# Side-chain changes in a minibinder against a bacterial NlpC/P60 protein

A tryptophan on a short target helix, with prolines and arginines close by, was the landmark of this site on a bacterial NlpC/P60 domain-containing protein. All structures and effects on binding described here were computed, not measured in a laboratory.

Target sequence: MTEISTAADGAPAARVVRLAEAWLGTPYRHQGSRKSVGCDCLGLVRGVWRDLYGEEPERPAPYAVDWVLDRSGERLLEAAGRHLVASECRRPEPGSVVLFRWRNRLPASHCGIVDGGGRLIHAYDGSAVVRSAMPEPWMRRIAGIFQFPEDVR

Starting binder, 66 residues: SLSESIIEELKNIAAELKGNKNIKKALGMYLFPKFTDDDNLSDEEFEEKIKEMLEAVDEFMKEYLQ

Backbone model:
Amino acid sequence: MTEISTAADGAPAARVVRLAEAWLGTPYRHQGSRKSVGCDCLGLVRGVWRDLYGEEPERPAPYAVDWVLDRSGERLLEAAGRHLVASECRRPEPGSVVLFRWRNRLPASHCGIVDGGGRLIHAYDGSAVVRSAMPEPWMRRIAGIFQFPEDVR
Amino acid sequence: SLSESIIEELKNIAAELKGNKNIKKALGMYLFPKFTDDDNLSDEEFEEKIKEMLEAVDEFMKEYLQ
């Protein structure tokens, strides 16, 4: 029996939350994904992915380069579906990745990671990665809830 | 009007972003779902809600950040 077996078993919610919290204060940078240097909302999620698994899944590059300029279709939601595990729970839980759609006729355009207290860690456009509450109006705008996979598949 | 819990959260966001020139945008983004919490808004009504939201941000900034 090794003491490290409990520390190496995948992506438990507490580990996801600790990694996401390390990004707090990172300045907003369009298309960025560099902790403490710059990231956008997707860049935060991609950064936590790298922190968990050492590298990203192949070829997110098209959406990472120009996803902000291409708001037609559900580009963000589709990328989440390809790389993350869709949650069956309708309630965001610690460690979840949550996507938001601000109007029904627009694609989902924002995302963040839920912390241990049910608050959202996310990058505000033009500012920085912050932690903020999700009151009922935010909850009603959830377009999807996802989990980081237990291991890279 | 804005509840005490929302005011406290706006204060937390403002403190976290002190010195950031885009702080008004972050406060507006936080309030955006509250003011536009009606799927049946016409484009005109939606624009009016955005104006109301921006006025609320301006009032908060004058009261808190002066």

That tryptophan, target W138, met Y30 and P33 of the binder's second helix. The binder's first helix lay against target Y124, V130 and S132, while the binder's D37, D39 and D43 paired with target arginines. Each variant was compared with the template, meaning the best design so far, which was initially the starting binder.

## K34→H

The variant carrying K34→H, in the second helix, ranked far better. Lysine had rested against target P137 alone, whereas histidine also reached P135. A compact, flat ring probably suited these prolines better than a flexible, charged chain. H34 entered the template.

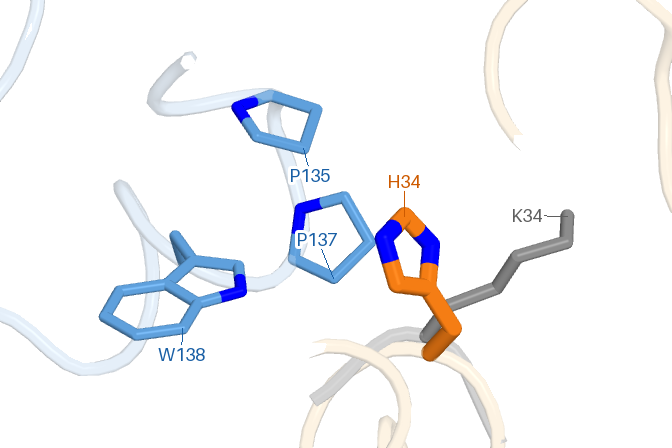
K34→H beside target P135, P137 and W138, with the old side chain gray, the new one orange and target residues blue. Each close-up shows one of several predicted models, with close polar atoms joined by dashes; the text counts only contacts that most of the models share.

## S42→F

With S42→F, predicted affinity was far lower. This loop serine had only grazed target R103, and the variant could not be placed reliably on the target, so no new contacts explained the loss. The loop may have lacked room for a bulky ring. S42 stayed.

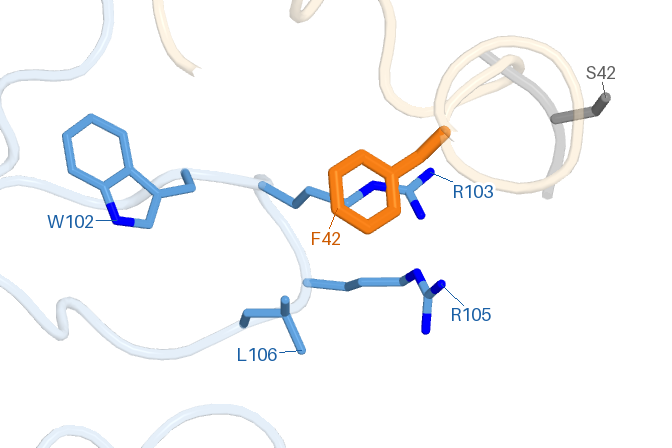
S42→F, overlaid on the template's pose, near target W102, R103, R105 and L106.

## D39→Y

Computed binding hardly moved with the loop change D39→Y. Aspartate had touched target N104 and formed a salt bridge with R141. Tyrosine lay against R103, N104 and R141 and hydrogen-bonded to the R101 backbone, perhaps making up for the lost charge pair. The template kept D39.

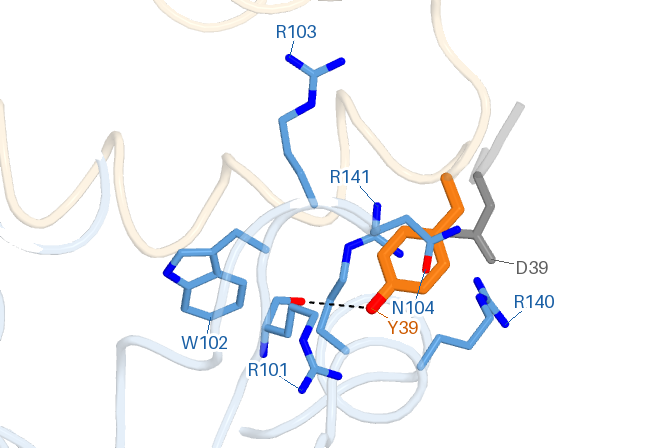
D39→Y among target R101, R103, N104 and R141.

## T36→H

T36→H, in the same loop, was predicted to impair binding severely. Histidine preserved threonine's backbone hydrogen bond to target R141 and added bonds to R141 and the W102 backbone. Binder D39 lost its salt bridge, but D39→Y had tolerated that, so the contacts left the result unexplained. T36 was retained.

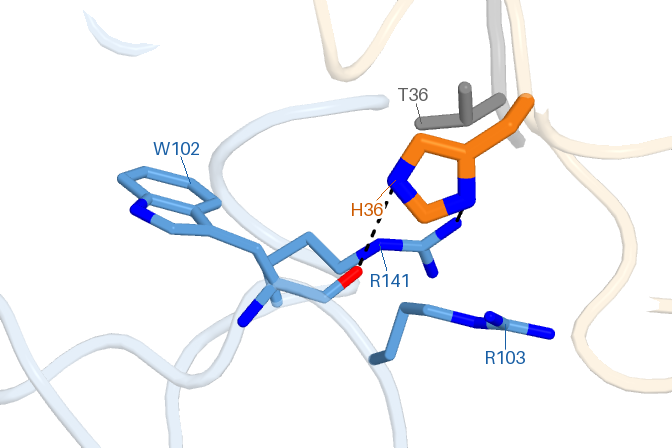
T36→H with target W102, R103 and R141.

## I23→M

The predicted effect of I23→M was negative. Neither residue made lasting contact with the target, so the interface offered no explanation. Methionine may have altered how the second helix sat within the binder. The change was dropped.

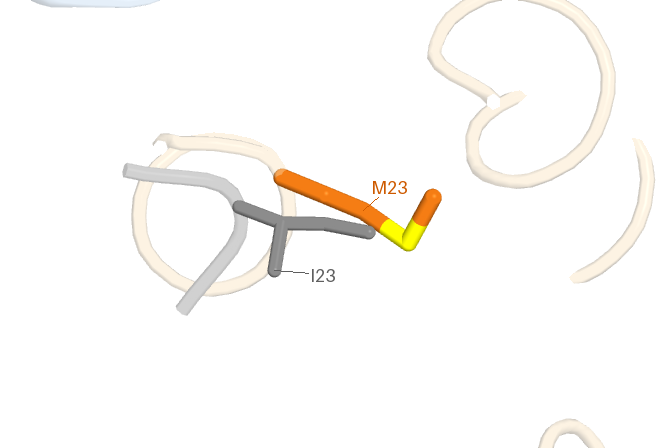
I23→M, with no target residue near enough to be drawn.

## F46→Y

Computed binding went up sharply with F46→Y, in the third helix. Both rings lay against target R103, and the only new contact was a distant hydrogen bond from binder N20 to the target's S127 backbone. The more polar ring may have suited arginine better, although the contacts did not account for so large a gain. Y46 joined H34 in the template.

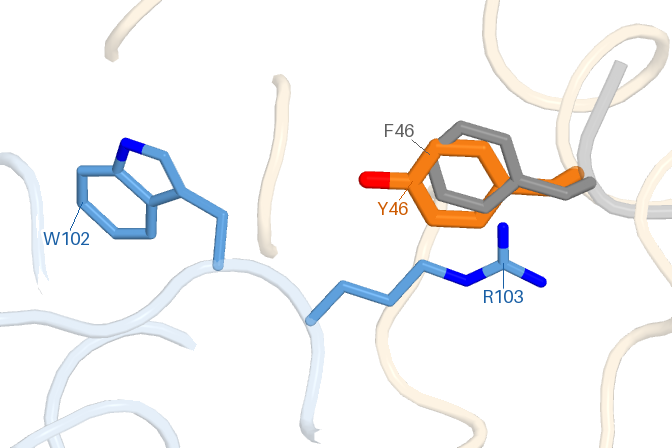
F46→Y next to target W102 and R103.

## Y46→D

Y46→D ranked far worse. Aspartate replaced the ring's packing on target R103 with a salt bridge, but binder D43 lost its own bridge to R103, and binder L41 lost its backbone hydrogen bond there. Binder D37 also left target P137. An arginine that already had an acidic partner apparently gained more from an aromatic face than from a competing charge. Y46 remained.

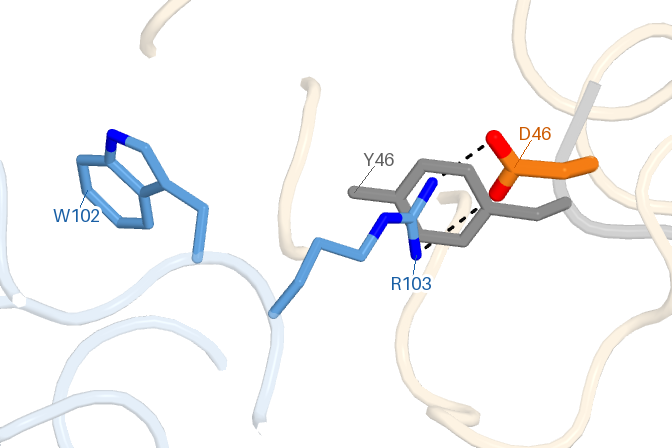
Y46→D next to target W102 and R103.

## A26→Y

A26→Y, in the second helix, had a strongly negative predicted effect. Alanine had sat against target Y124, and tyrosine extended to S127 and V130 as well. However, binder N20 lost its hold on target S127, and binder E9 its packing on S132, suggesting that the ring wedged the surfaces apart. The template kept alanine.

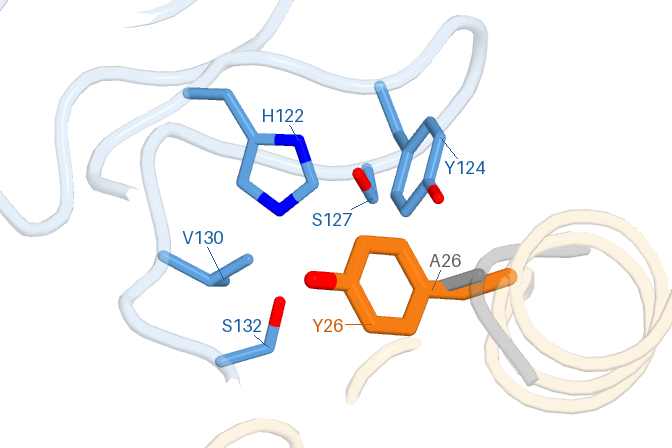
A26→Y among target H122, Y124, S127, V130 and S132.

## A26→G

Predicted affinity was about the same with A26→G. Glycine only brushed target Y124 and S127, and binder M29 slipped off target D125. Alanine's methyl group thus seemed to contribute little, with smallness mattering more here than contact. The change was not adopted.

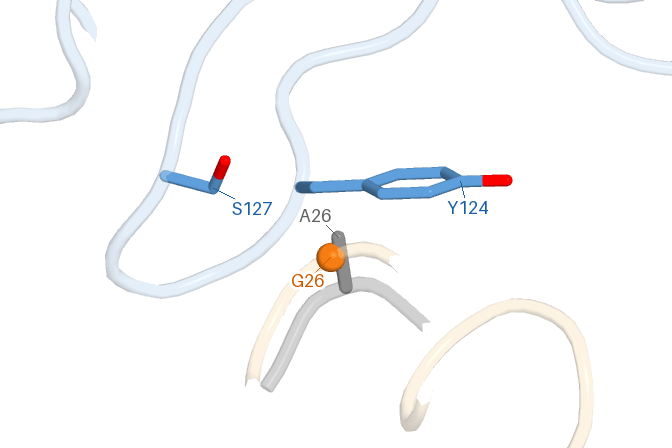
A26→G facing target Y124 and S127.

## I13→V

With I13→V, in the first helix, computed binding went down steeply. Isoleucine had packed against target Y124 and S132, which valine, one carbon smaller, scarcely reached. Binder Y30 gained contact with S132, but the shorter side chain probably left the interface underfilled. I13 stayed.

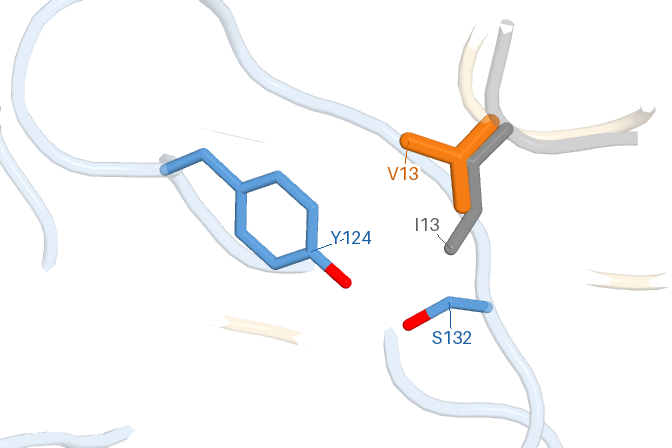
I13→V facing target Y124 and S132.

## I13→Y

The I13→Y variant ranked far worse. Tyrosine met target V130 instead of Y124 and S132. Binder Y30 again reached S132, but binder E9 lost contacts with target S132 and A133, and binder N20 lost its hydrogen bond to S127. Together with valine, this suggested a space closely fitted to isoleucine, which was retained.

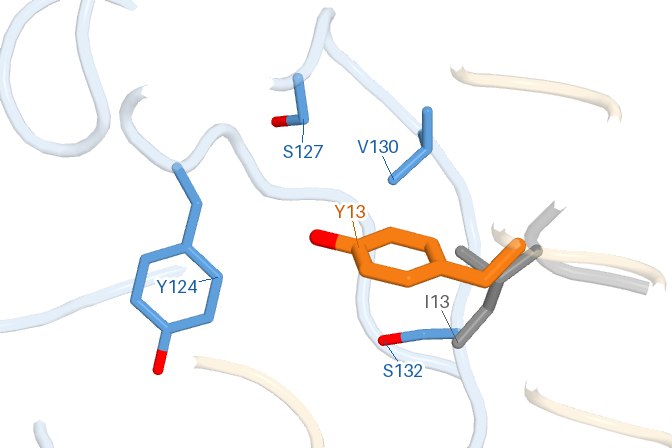
I13→Y with target Y124, S127, V130 and S132.

## D39→N and D43→N

Together, D39→N and D43→N gave much lower predicted affinity. The aspartates had formed salt bridges with target R141 and R103, respectively, and the neutral amides made only glancing contact. Binder L41 also lost its backbone bond to R103. The earlier tolerance of D39→Y cast suspicion on position 43, but neither asparagine was tried alone. Both aspartates were kept.

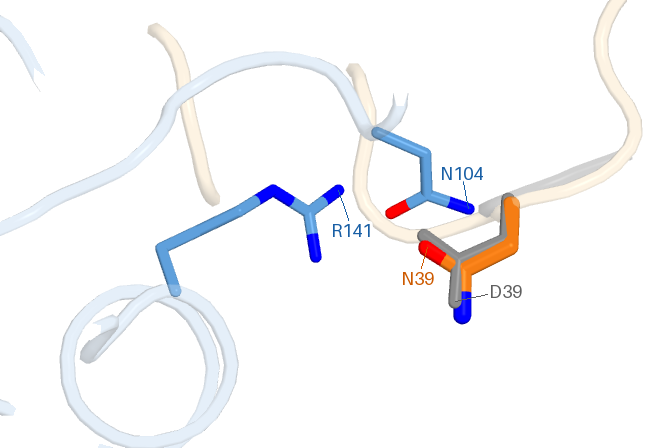
D39→N near target N104 and R141.

## P33→F

P33→F, in the second helix, was predicted to impair binding greatly. Proline had nestled among target W102, P137 and W138, and phenylalanine added R101 and R141. Binder M29 gained contact with W102, but binder Y30 stopped packing against W138. The larger ring may have disturbed a close fit despite touching more residues. The template kept P33.

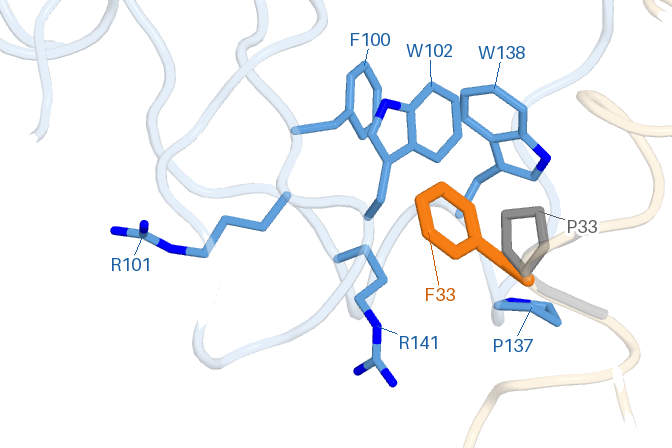
P33→F among target R101, W102, P137, W138 and R141.

## E16→R and A26→Q

The variant combining E16→R and A26→Q ranked far worse. E16 had contacted target V130 and R131, and A26 target Y124, but no dependable arrangement emerged for the new complex. Crowding at position 26 or charge repulsion near R131 could have contributed, and the two could not be separated. Neither change was carried forward.

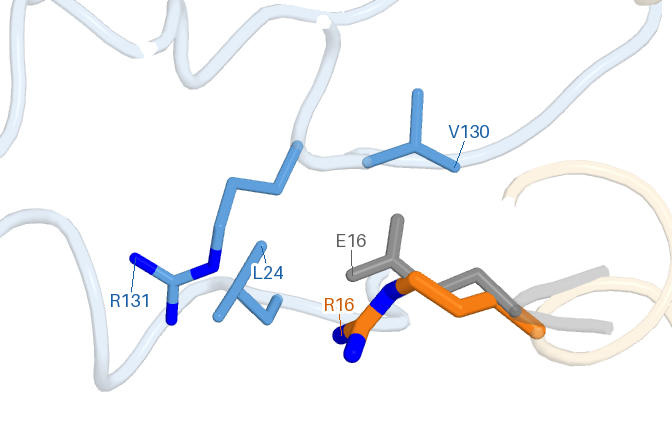
E16→R near target L24, V130 and R131.

## E16→Q and K25→R

The predicted effect of pairing E16→Q with K25→R was positive. Glutamine preserved glutamate's packing on target V130 and R131 and its hydrogen bond to the R131 backbone. In the template, K25 had simply rested on target D125, whereas arginine added a salt bridge and a bond to its backbone. Binder N12 also gained a bond to the R131 backbone, and binder L17 a contact with S127.

Arginine's ability to donate hydrogen bonds in several directions offered a plausible explanation, but the credit belonged to the pair. Both changes entered the template.

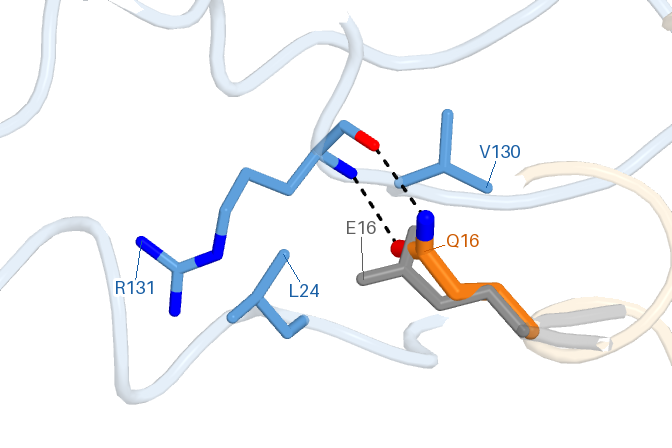
E16→Q near target L24, V130 and R131.

## N20→T

N20→T, in the loop after the first helix, left computed binding essentially level. Asparagine had touched target S127 and hydrogen-bonded to its backbone. Threonine hardly reached it, and binder N22 lost contact with it too, so these interactions appeared dispensable. The template was unchanged.

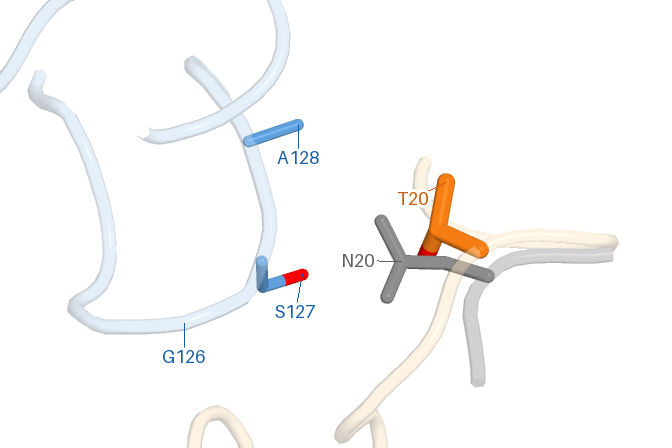
N20→T beside target G126, S127 and A128.

## N20→Q

The N20→Q variant ranked about even with the template. The longer amide gave up target S127 and settled against A128, again suggesting that this loop position did not depend on its hydrogen bond. N20 stayed.

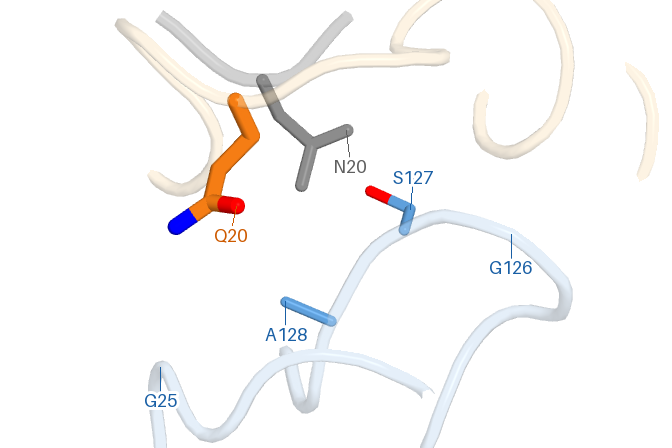
N20→Q beside target G25, G126, S127 and A128.

## Q16→W

Predicted affinity was far lower with Q16→W. Tryptophan kept contact with target V130 and reached L24 and G25, but gave up glutamine's packing and hydrogen bond at R131. Binder N12 and N20 lost their bonds to the target backbone, and binder L17 left target A128. The bulky ring probably displaced the first helix from the target's strand. Q16 was retained.

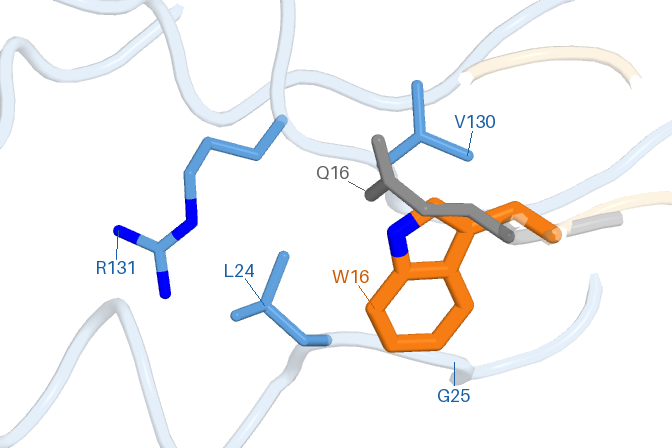
Q16→W with target L24, G25, V130 and R131.

## The final design and what the target wanted

The best design overall carried K34→H, F46→Y, E16→Q and K25→R, and it ranked far better than the start.

Final sequence: SLSESIIEELKNIAAQLKGNKNIKRALGMYLFPHFTDDDNLSDEEYEEKIKEMLEAVDEFMKEYLQ

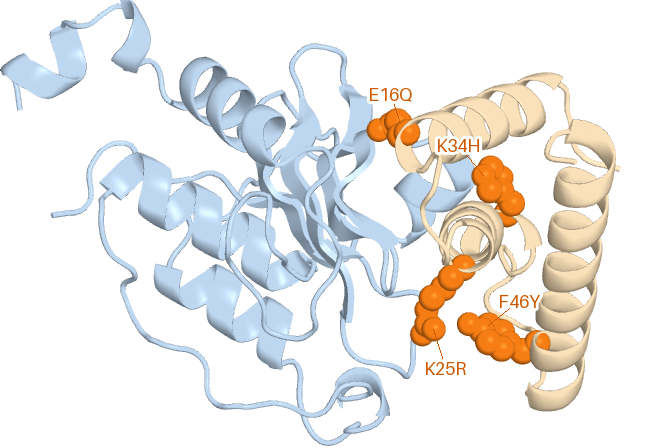
The final complex, with the target pale blue, the binder pale orange and side chains that differ from the start as orange spheres.

Along the target's strands, the predictions favored closely matched sizes: isoleucine at binder position 13 against target Y124 and S132, and alanine or glycine at position 26. They also favored the combination of glutamine at 16, bonding to the target's R131 backbone, and arginine at 25, engaging target D125.

Around target P135, P137 and W138, they preferred compact rings, with proline at binder position 33 and histidine at 34 alongside Y30. At target R103, the favored arrangement combined tyrosine at binder position 46, an acid at 43 and a backbone hydrogen bond from L41. Binder position 20 accepted other polar residues, and 39 accepted tyrosine.

The predictions argued against large aromatics at binder positions 13, 16, 26, 33 and 42, histidine at 36, methionine at 23 and aspartate at 46. They also disfavored shortening I13 or neutralizing D39 and D43 together. Extra contacts at one position often came with a worse ranking when other binder residues lost theirs, so the favored side chains were those that fitted while leaving the rest of the interface in place.